# Fitting a helical minibinder to a TetR family regulator

A tryptophan, with its broad, flat indole ring, was the most distinctive residue of this site on an actinomycete TetR family transcriptional regulator. Around it lay a mostly helical surface of aliphatic side chains, alanines and glycines, with several charged residues. The binder was a 64-residue miniprotein. All structures and effects on binding described here were computed, and none was tested by experiment.

Target sequence: MRADARRNYERLLTAAAAAFAEHGADDVSLEEIARRAGVGIGTLYRHFPARQALLEAVYVGQVEALSARARELMSSEAPAEALTEWLRALVAFGSTKRNLSAALVQTLGKDSEVMSRCGSMMREAAAGLLERAQQAGVVRADLQGTDLLRLMHGMILASDWAQGDSAQADRILSMVMHGLLSPPGREGSSR

Starting binder sequence: SSIPKLIAAAVYAAIEYAIENGGSKEDVKDFIKSFVDEAKKEFSPEEVDELTKQLDELFKKFFS

Here is the predicted structure of the unmutated complex.
């Protein structure tokens, strides 16, 4: 791919991600995304022949960013804080990621190659950070990474419905983290 | 599993905020129905049953 074509591709992804976050995936036109990116609509269609292709690329990009963030946080000296920061990043993508996921499942199926790969990346990220915090004894031992993702999905749904600001979302996350930091039924924190 | 209870705590905070900002009893009822439908996609039938019980108790708490 030529350097100017790669630059246009990345501009389109950045503009699409921002537009979907502001307005929802269903409420923004491809023409608006092209305009935001500073590229022609023809250039957009050359990179993304259909709306579906653009939605997929944005979703995969979000999952890759969250996976990369988890890898960075694995070197932190504070496992509970690392887990919390990753969950905050997940909440920040929140409704956009959920809406894109729902749209893609509708057209590709939940067992498609793309959805399966992205699901595996998210499960690995969550499991790695959670297991590290559990081994350090600072998070309860009775949860798996998939439990954590299901909990966060529920939290994001509740937060979106309430239409609270980022401070309200942070408060809800803090309450959930408090429930995670107390290991059930163990003497001390080492199990 | 304590997952339904943790989710219910988040839902409690969301309902409290929505009521403070003008949310109606019908809005909360519709939300709980939608929330349970979404949870069925990710949770076992046993977990959904427990979540439904928790959310029904929350509804009564706010509107009894």
């Amino acid at each position: 791919m030529r350097a100017d074509a790669r630059r246009n591709y990345e501009r389109l992804l950045t503009a699409a991600a921002a537009a979907f976050a502001e307005h929802g995936a269903d409420d923004v036109s491809l023409e608006e995304i092209a305009r935001r990116a500073g590229v022609g609509i023809g250039t957009l269609y050359r990179h993304f022949p259909a709306r579906q292709a653009l939605l997929e690329a944005v979703y995969v990009g979000q999952v890759e960013a969250l996976s990369a963030r988890a890898r960075e946080l694995m070197s932190s000296e504070a496992p509970a804080e690392a887990l919390t920061e990753w969950l905050r990043a997940l909440v920040a993508f929140g409704s956009t990621k959920r809406n894109l996921s729902a749209a893609l499942v509708q057209t590709l199926g939940k067992d498609s190659e793309v959805m399966s790969r992205c699901g595996s990346m998210m499960r690995e990220a969550a499991a790695g950070l959670l297991e590290r915090a559990q081994q350090a004894g600072v998070v309860r031992a009775d949860l798996q990474g998939t439990d954590l993702l299901r909990l966060m999905h529920g939290m994001i749904l509740a937060s979106d419905w309430a239409q609270g600001d980022s401070a309200q979302a942070d408060r809800i996350l803090s309450m959930v983290m408090h429930g995670l930091l107390s290991p059930p039924g163990r003497e001390g924190s080492s199990r | 599993s304590s997952i339904p209870k943790l989710i219910a705590a988040a839902v409690y905070a969301a309902i409290e905020y929505a009521i403070e900002n003008g949310g109606s009893k019908e809005d909360v009822k519709d939300f709980i129905k939608s929330f349970v439908d979404e949870a069925k996609k990710e949770f076992s039938p046993e977990e959904v049953d427990e979540l439904t019980k928790q959310l029904d108790e929350l509804f009564k708490k706010f509107f009894s």

The binder met the target mainly through its first and second helices, both of which reached the tryptophan, W161. Each step made one or more replacements in the working design, the best binder up to that point, and was compared with it.

## Step 1: F31L

F31, on binder helix 2, rested against target A158 and W161. Replacing it with leucine was computed to be unfavorable. The variant could not be placed reliably on the target, so its contacts were unknown. Leucine probably offered W161 less surface than the flat phenyl ring had. The starting design was retained.

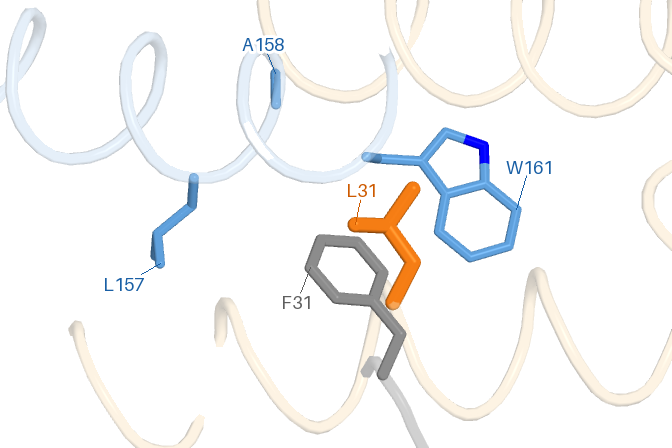
F31L beside target L157, A158 and W161, with the old side chain in gray, the new one in orange and target residues in blue. Only one of the repeated predictions is pictured each time, with dashes for its possible hydrogen bonds; a bond that most other predictions lack is treated as absent in the text.

## Step 2: I3Y

Near the start of helix 1, I3 touched target L143 and D147. Tyrosine here was computed to be unfavorable and was dropped. No dependable binding arrangement emerged, and one plausible reading was that a rigid aromatic ring fitted poorly in the space isoleucine had occupied.

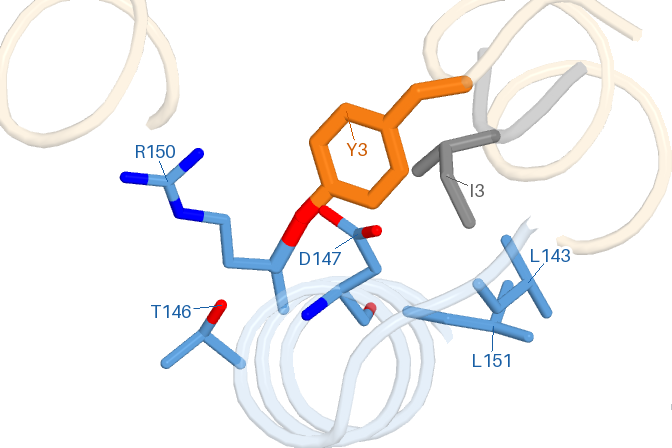
I3Y with target L143, D147, R150 and L151.

## Step 3: A18M/E47T

A18 on helix 1 lay against target W161, while E47 on helix 3 only grazed target R150. The pair of replacements was computed to be unfavorable, left the complex uncertain and was discarded. Methionine may have crowded the tryptophan, and threonine is less suited to a helix than glutamate, but their effects could not be separated.

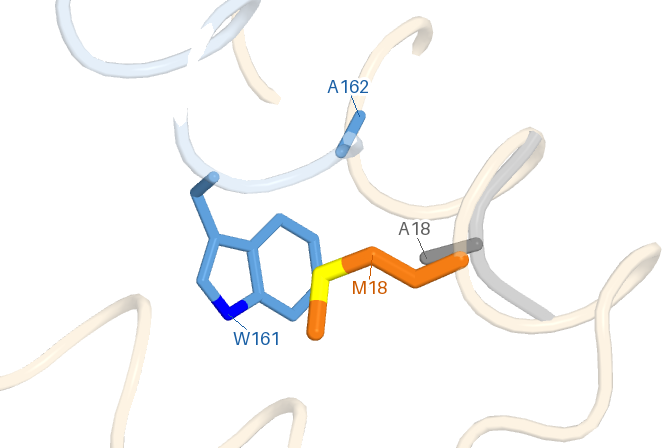
A18M near target W161 and A162, with the variant superimposed on the earlier design's pose.

## Step 4: A14W

The methyl group of A14, on helix 1, met target A158. The change to tryptophan was computed to be unfavorable, and the modeling settled on no trustworthy complex. Facing alanines let helices approach closely, so an indole probably had too little room. Alanine stayed.

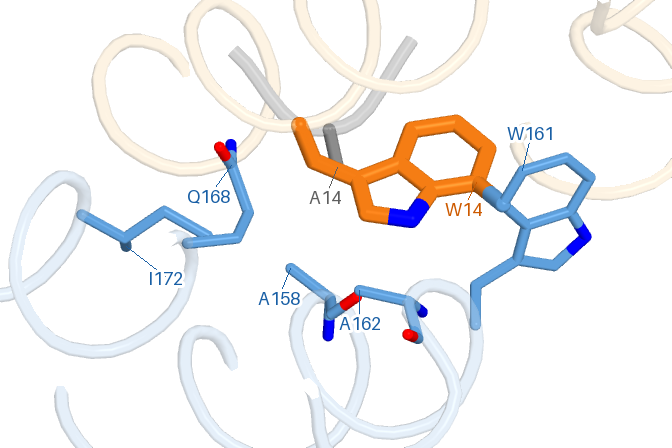
A14W among target A158, W161, A162, Q168 and I172.

## Step 5: L6T/E38R

L6 on helix 1 contacted target L151 and G179, and E38 on helix 2 leaned on target L157. Together the replacements were computed to be unfavorable, so neither was kept. The binder's placement became uncertain. Threonine removed nonpolar surface, and arginine brought positive charge toward a target helix already bearing R150; either could have been responsible.

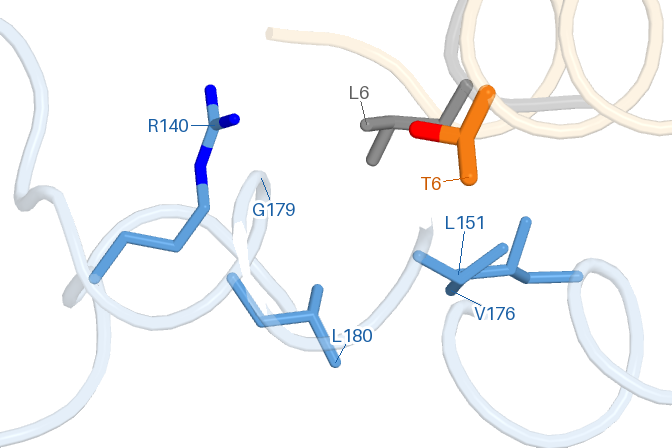
L6T near target L151, V176, G179 and L180, with the variant overlaid on the earlier design's pose.

## Step 6: G23K/F35Y

G23, in the loop after helix 1, had no lasting contact with the target, whereas F35 on helix 2 covered target G154 and L157. This combination was computed to be strongly favorable and became the working design.

Y35 kept the ring's contacts and added a hydrogen bond to the backbone of G154. K23 reached W161, and binder A18 gained contact with target A162. Glycine leaves its backbone accessible to a hydroxyl, and lysine's methylene chain can lie along an indole. Both could have helped, and neither was tried alone.

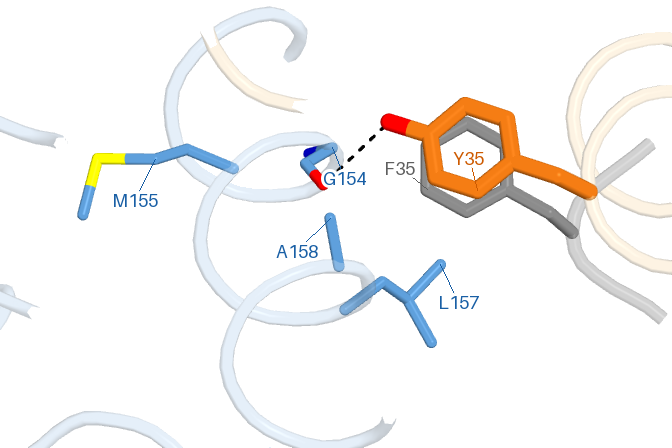
F35Y with target G154, M155, L157 and A158.

## Step 7: E42F

At the end of helix 2, E42 touched target R150 and hydrogen-bonded to it through its own backbone. Phenylalanine was computed to be about neutral, and the working design stood.

F42 preserved both interactions and reached target H153. Elsewhere, binder Y35 gained target A158 while binder I15 lost W161. The backbone bond needed no particular side chain, which may explain the tolerance.

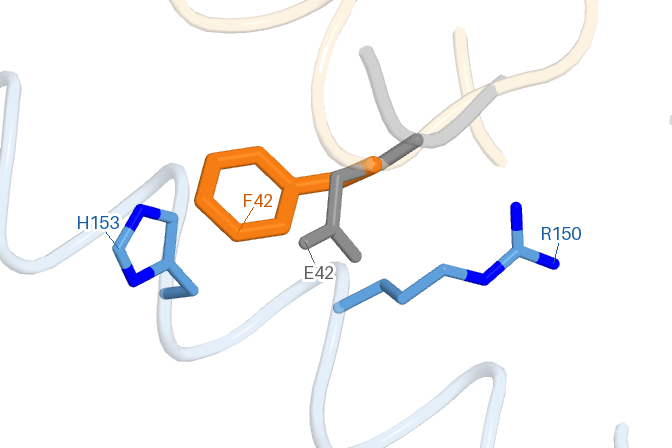
E42F next to target R150 and H153.

## Step 8: A14L

A14, still facing target A158, was changed to leucine. The result was computed to be unfavorable and was not carried forward.

L14 touched target M155, S159, Q168 and I172 as well as A158, but its neighbors paid for it: binder A13 lost I172, and binder Y17 lost A162 and G164. Taken with A14W, this suggested that bulk here wedged helix 1 away from the target.

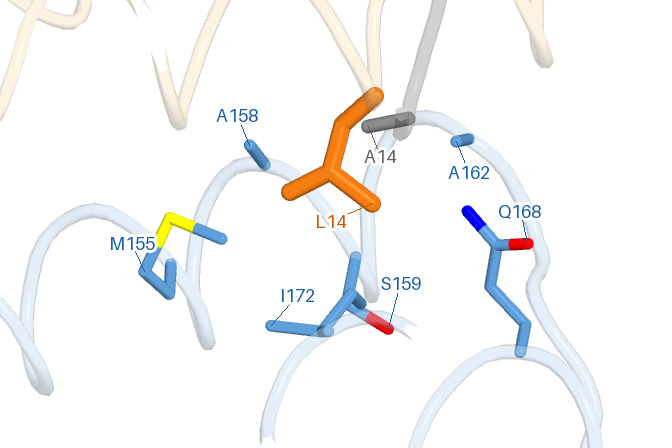
A14L surrounded by target M155, A158, S159, Q168 and I172.

## Step 9: A18L

In the working design, A18 sat against both W161 and A162 of the target. Leucine was computed to be strongly unfavorable and was rejected. No credible bound arrangement remained. The space beside the indole seemed to suit only a small side chain, a reading consistent with A18M/E47T.

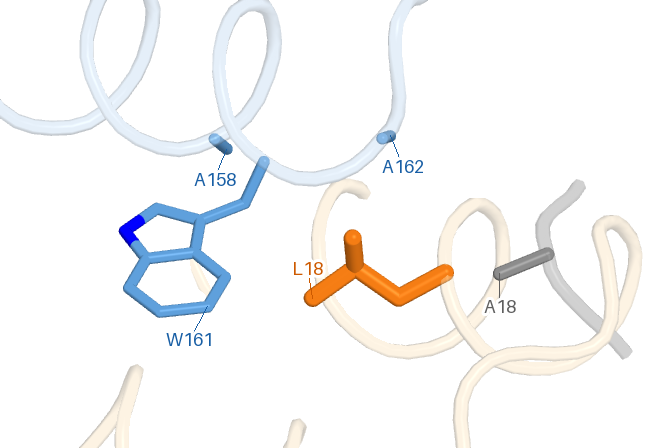
A18L beside target A158, W161 and A162.

## Step 10: I7L

I7 on helix 1 contacted target L151. Its isomer leucine was computed to be favorable and entered the working design.

L7 held L151 and extended to G154. Binder E16 formed a salt bridge with target R171 and binder Y35 gained A158, although the A18 contact with A162 and the K23 contact with W161 lapsed. Leucine branches farther from the backbone, which probably helped it fill the hollow over the glycine; it also favors a helix more than isoleucine does.

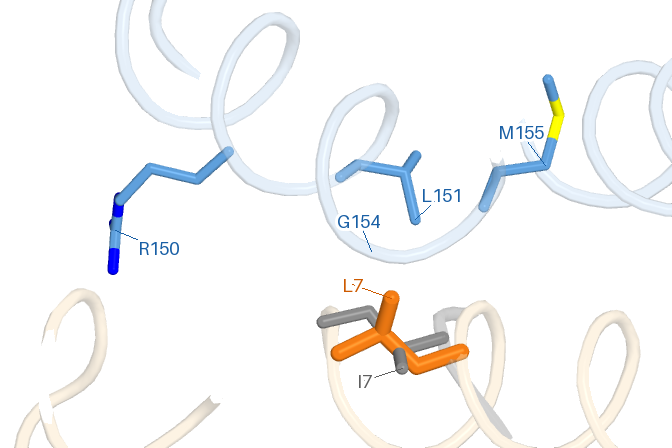
I7L with target R150, L151, G154 and M155.

## Step 11: D27E

D27 on helix 2 only brushed target W161. Lengthening it to glutamate was computed to be essentially neutral, and aspartate remained. E27 was just as marginal to the interface, so the extra methylene apparently had little to act on.

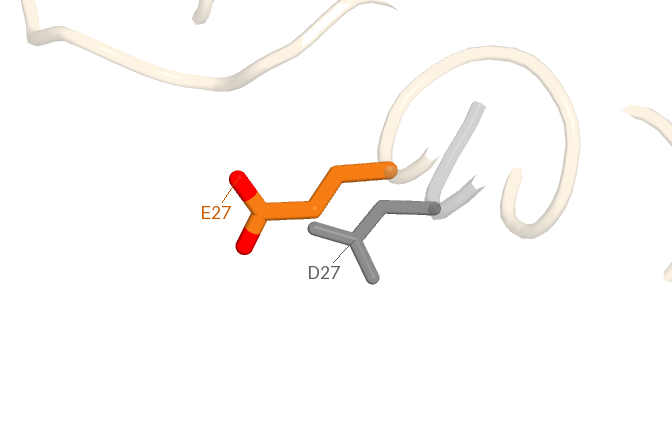
D27E, with no target residue near enough to be drawn.

## Step 12: E47Q

E47 on helix 3 now formed a salt bridge with target R150. The uncharged glutamine was computed to make little difference and was not adopted.

Q47 had no persistent target contact, but binder E42 took up a salt bridge with R150, and binder A18 and K23 regained A162 and W161. The nearby glutamate may have compensated for the missing charge.

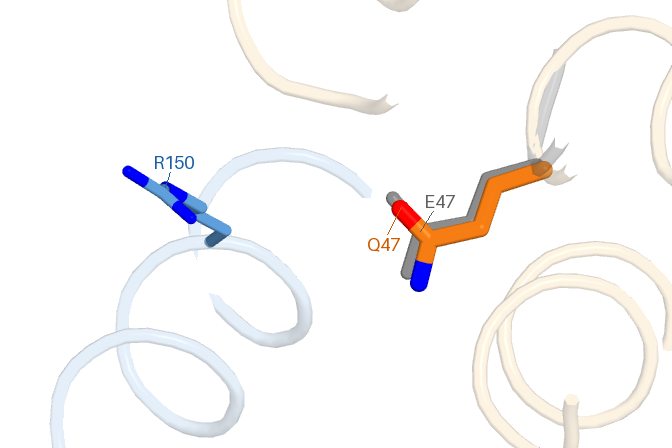
E47Q and target R150.

## Step 13: A13L

A13 on helix 1 touched target I172 and M175. Leucine in its place was computed to be favorable, and the variant became the working design.

L13 kept those contacts and made a hydrogen bond to target Q168 through its backbone. Binder A18 again met A162, and K23 again met W161. Unlike neighboring position 14, this position seemed to have room for a larger side chain to cover nonpolar surface without displacing the helix.

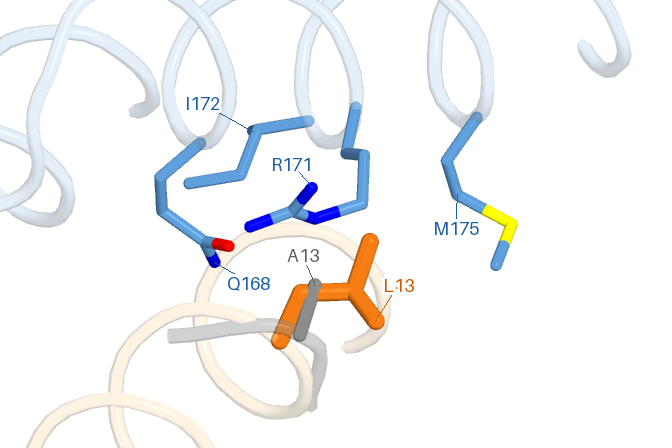
A13L with target Q168, R171, I172 and M175.

## Step 14: Y17E/E42L

Y17 on helix 1 lay across target A162, G164 and Q168. E42 touched target R150, bonded to it through the backbone and also hydrogen-bonded to target H153. The double replacement was computed to be strongly unfavorable and was set aside.

E17 touched the same residues as the tyrosine, and L42 kept its R150 interactions while meeting H153 without a hydrogen bond. Since position 42 had tolerated phenylalanine, suspicion fell on trading the ring at 17 for a carboxylate near target D165. Y17E was never isolated, however.

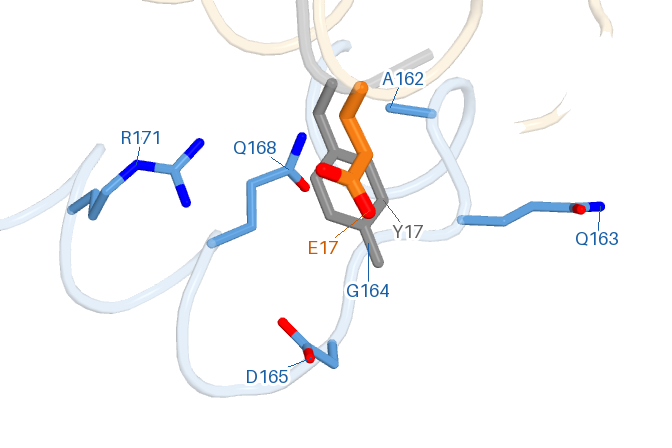
Y17E near target A162, G164, D165 and Q168.

## Step 15: S2M

S2, in the binder's N-terminal loop, made only glancing contact with target R140. Methionine was computed to be roughly neutral, leaving the working design unchanged. M2 settled against R140, but binder S1 lost its backbone hydrogen bond to that arginine, so gain and loss may have canceled.

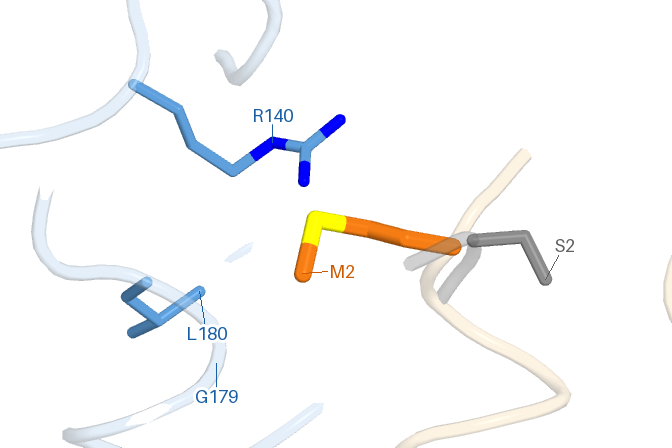
S2M with target R140, G179 and L180.

## Step 16: I3F

I3, still against target L143 and D147, was replaced with phenylalanine. This was computed to be strongly unfavorable, and isoleucine was kept.

F3 added target L151, and binder S1 gained a hydrogen bond to R140. Farther along, binder A10 lost M155, Y17 lost A162 and Y35 lost A158. The ring may have shifted the whole binder. With I3Y also unfavorable, the aromatic shape looked a likelier cause than tyrosine's hydroxyl.

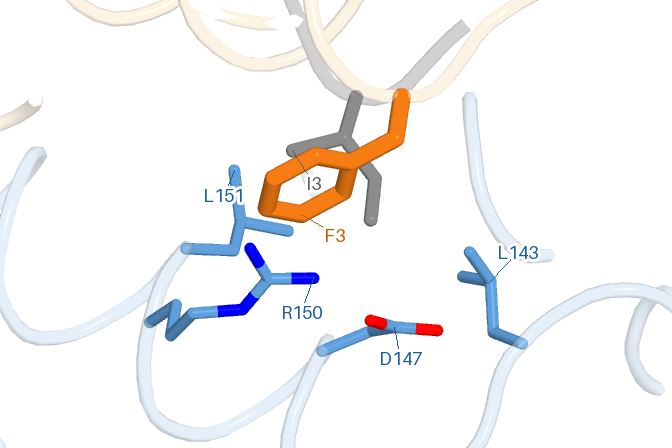
I3F beside target L143, D147, R150 and L151.

## Step 17: A10I

A10, in the middle of helix 1, touched target M155. Isoleucine was computed to be about neutral and was not taken forward.

I10 reached target L151, I172, M175 and V176 in addition to M155. Binder S2 gained a hydrogen bond to R140 as S1 lost its backbone bond there. The contacts did not explain why so much added packing brought no predicted benefit.

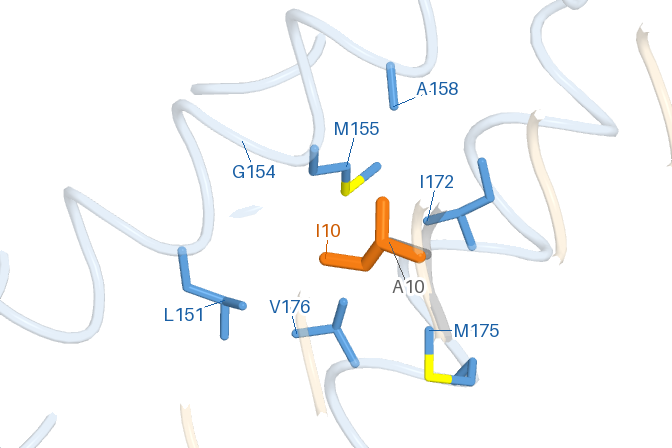
A10I among target L151, M155, I172, M175 and V176.

## The final design

The best design was the working design from step 13, carrying I7L/A13L/G23K/F35Y. Against the start it was computed to be strongly favorable, and its interface was modeled with confidence.

Final binder sequence: SSIPKLLAAAVYLAIEYAIENGKSKEDVKDFIKSYVDEAKKEFSPEEVDELTKQLDELFKKFFS

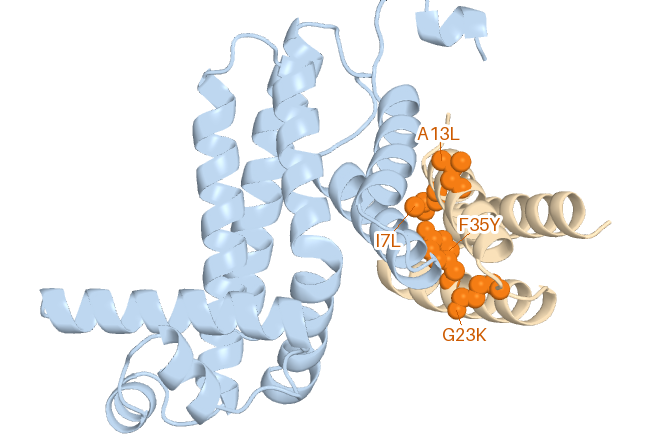
The final complex, with the target in pale blue, the binder in pale orange and the side chains that differ from the start as orange spheres.

## What the predictions favored at this site

The predictions favored a close, largely nonpolar fit by helices 1 and 2. Target W161 was enclosed by binder I15, A18, K23, V28 and F31, with phenylalanine preferred to leucine at 31. Binder positions 14 and 18, facing target A158, W161 and A162, did best as alanine. Position 3 preferred isoleucine to an aromatic ring.

Leucine was favored at binder position 7, over target L151 and G154, and at 13, against target I172 and M175. Tyrosine at 35, bonded to the backbone of G154, and lysine at 23 were supported as a pair. Binder L6, Y17 and E38 also seemed worth keeping, though each was changed only alongside another residue. Positions 2, 10, 27, 42 and 47 tolerated the single replacements tried, without predicted gain.

The changes to avoid were bulk at 14 or 18, aromatics at 3 and leucine at 31. Extra contacts at one position were a poor guide to predicted binding, particularly when they cost contacts elsewhere along the helices.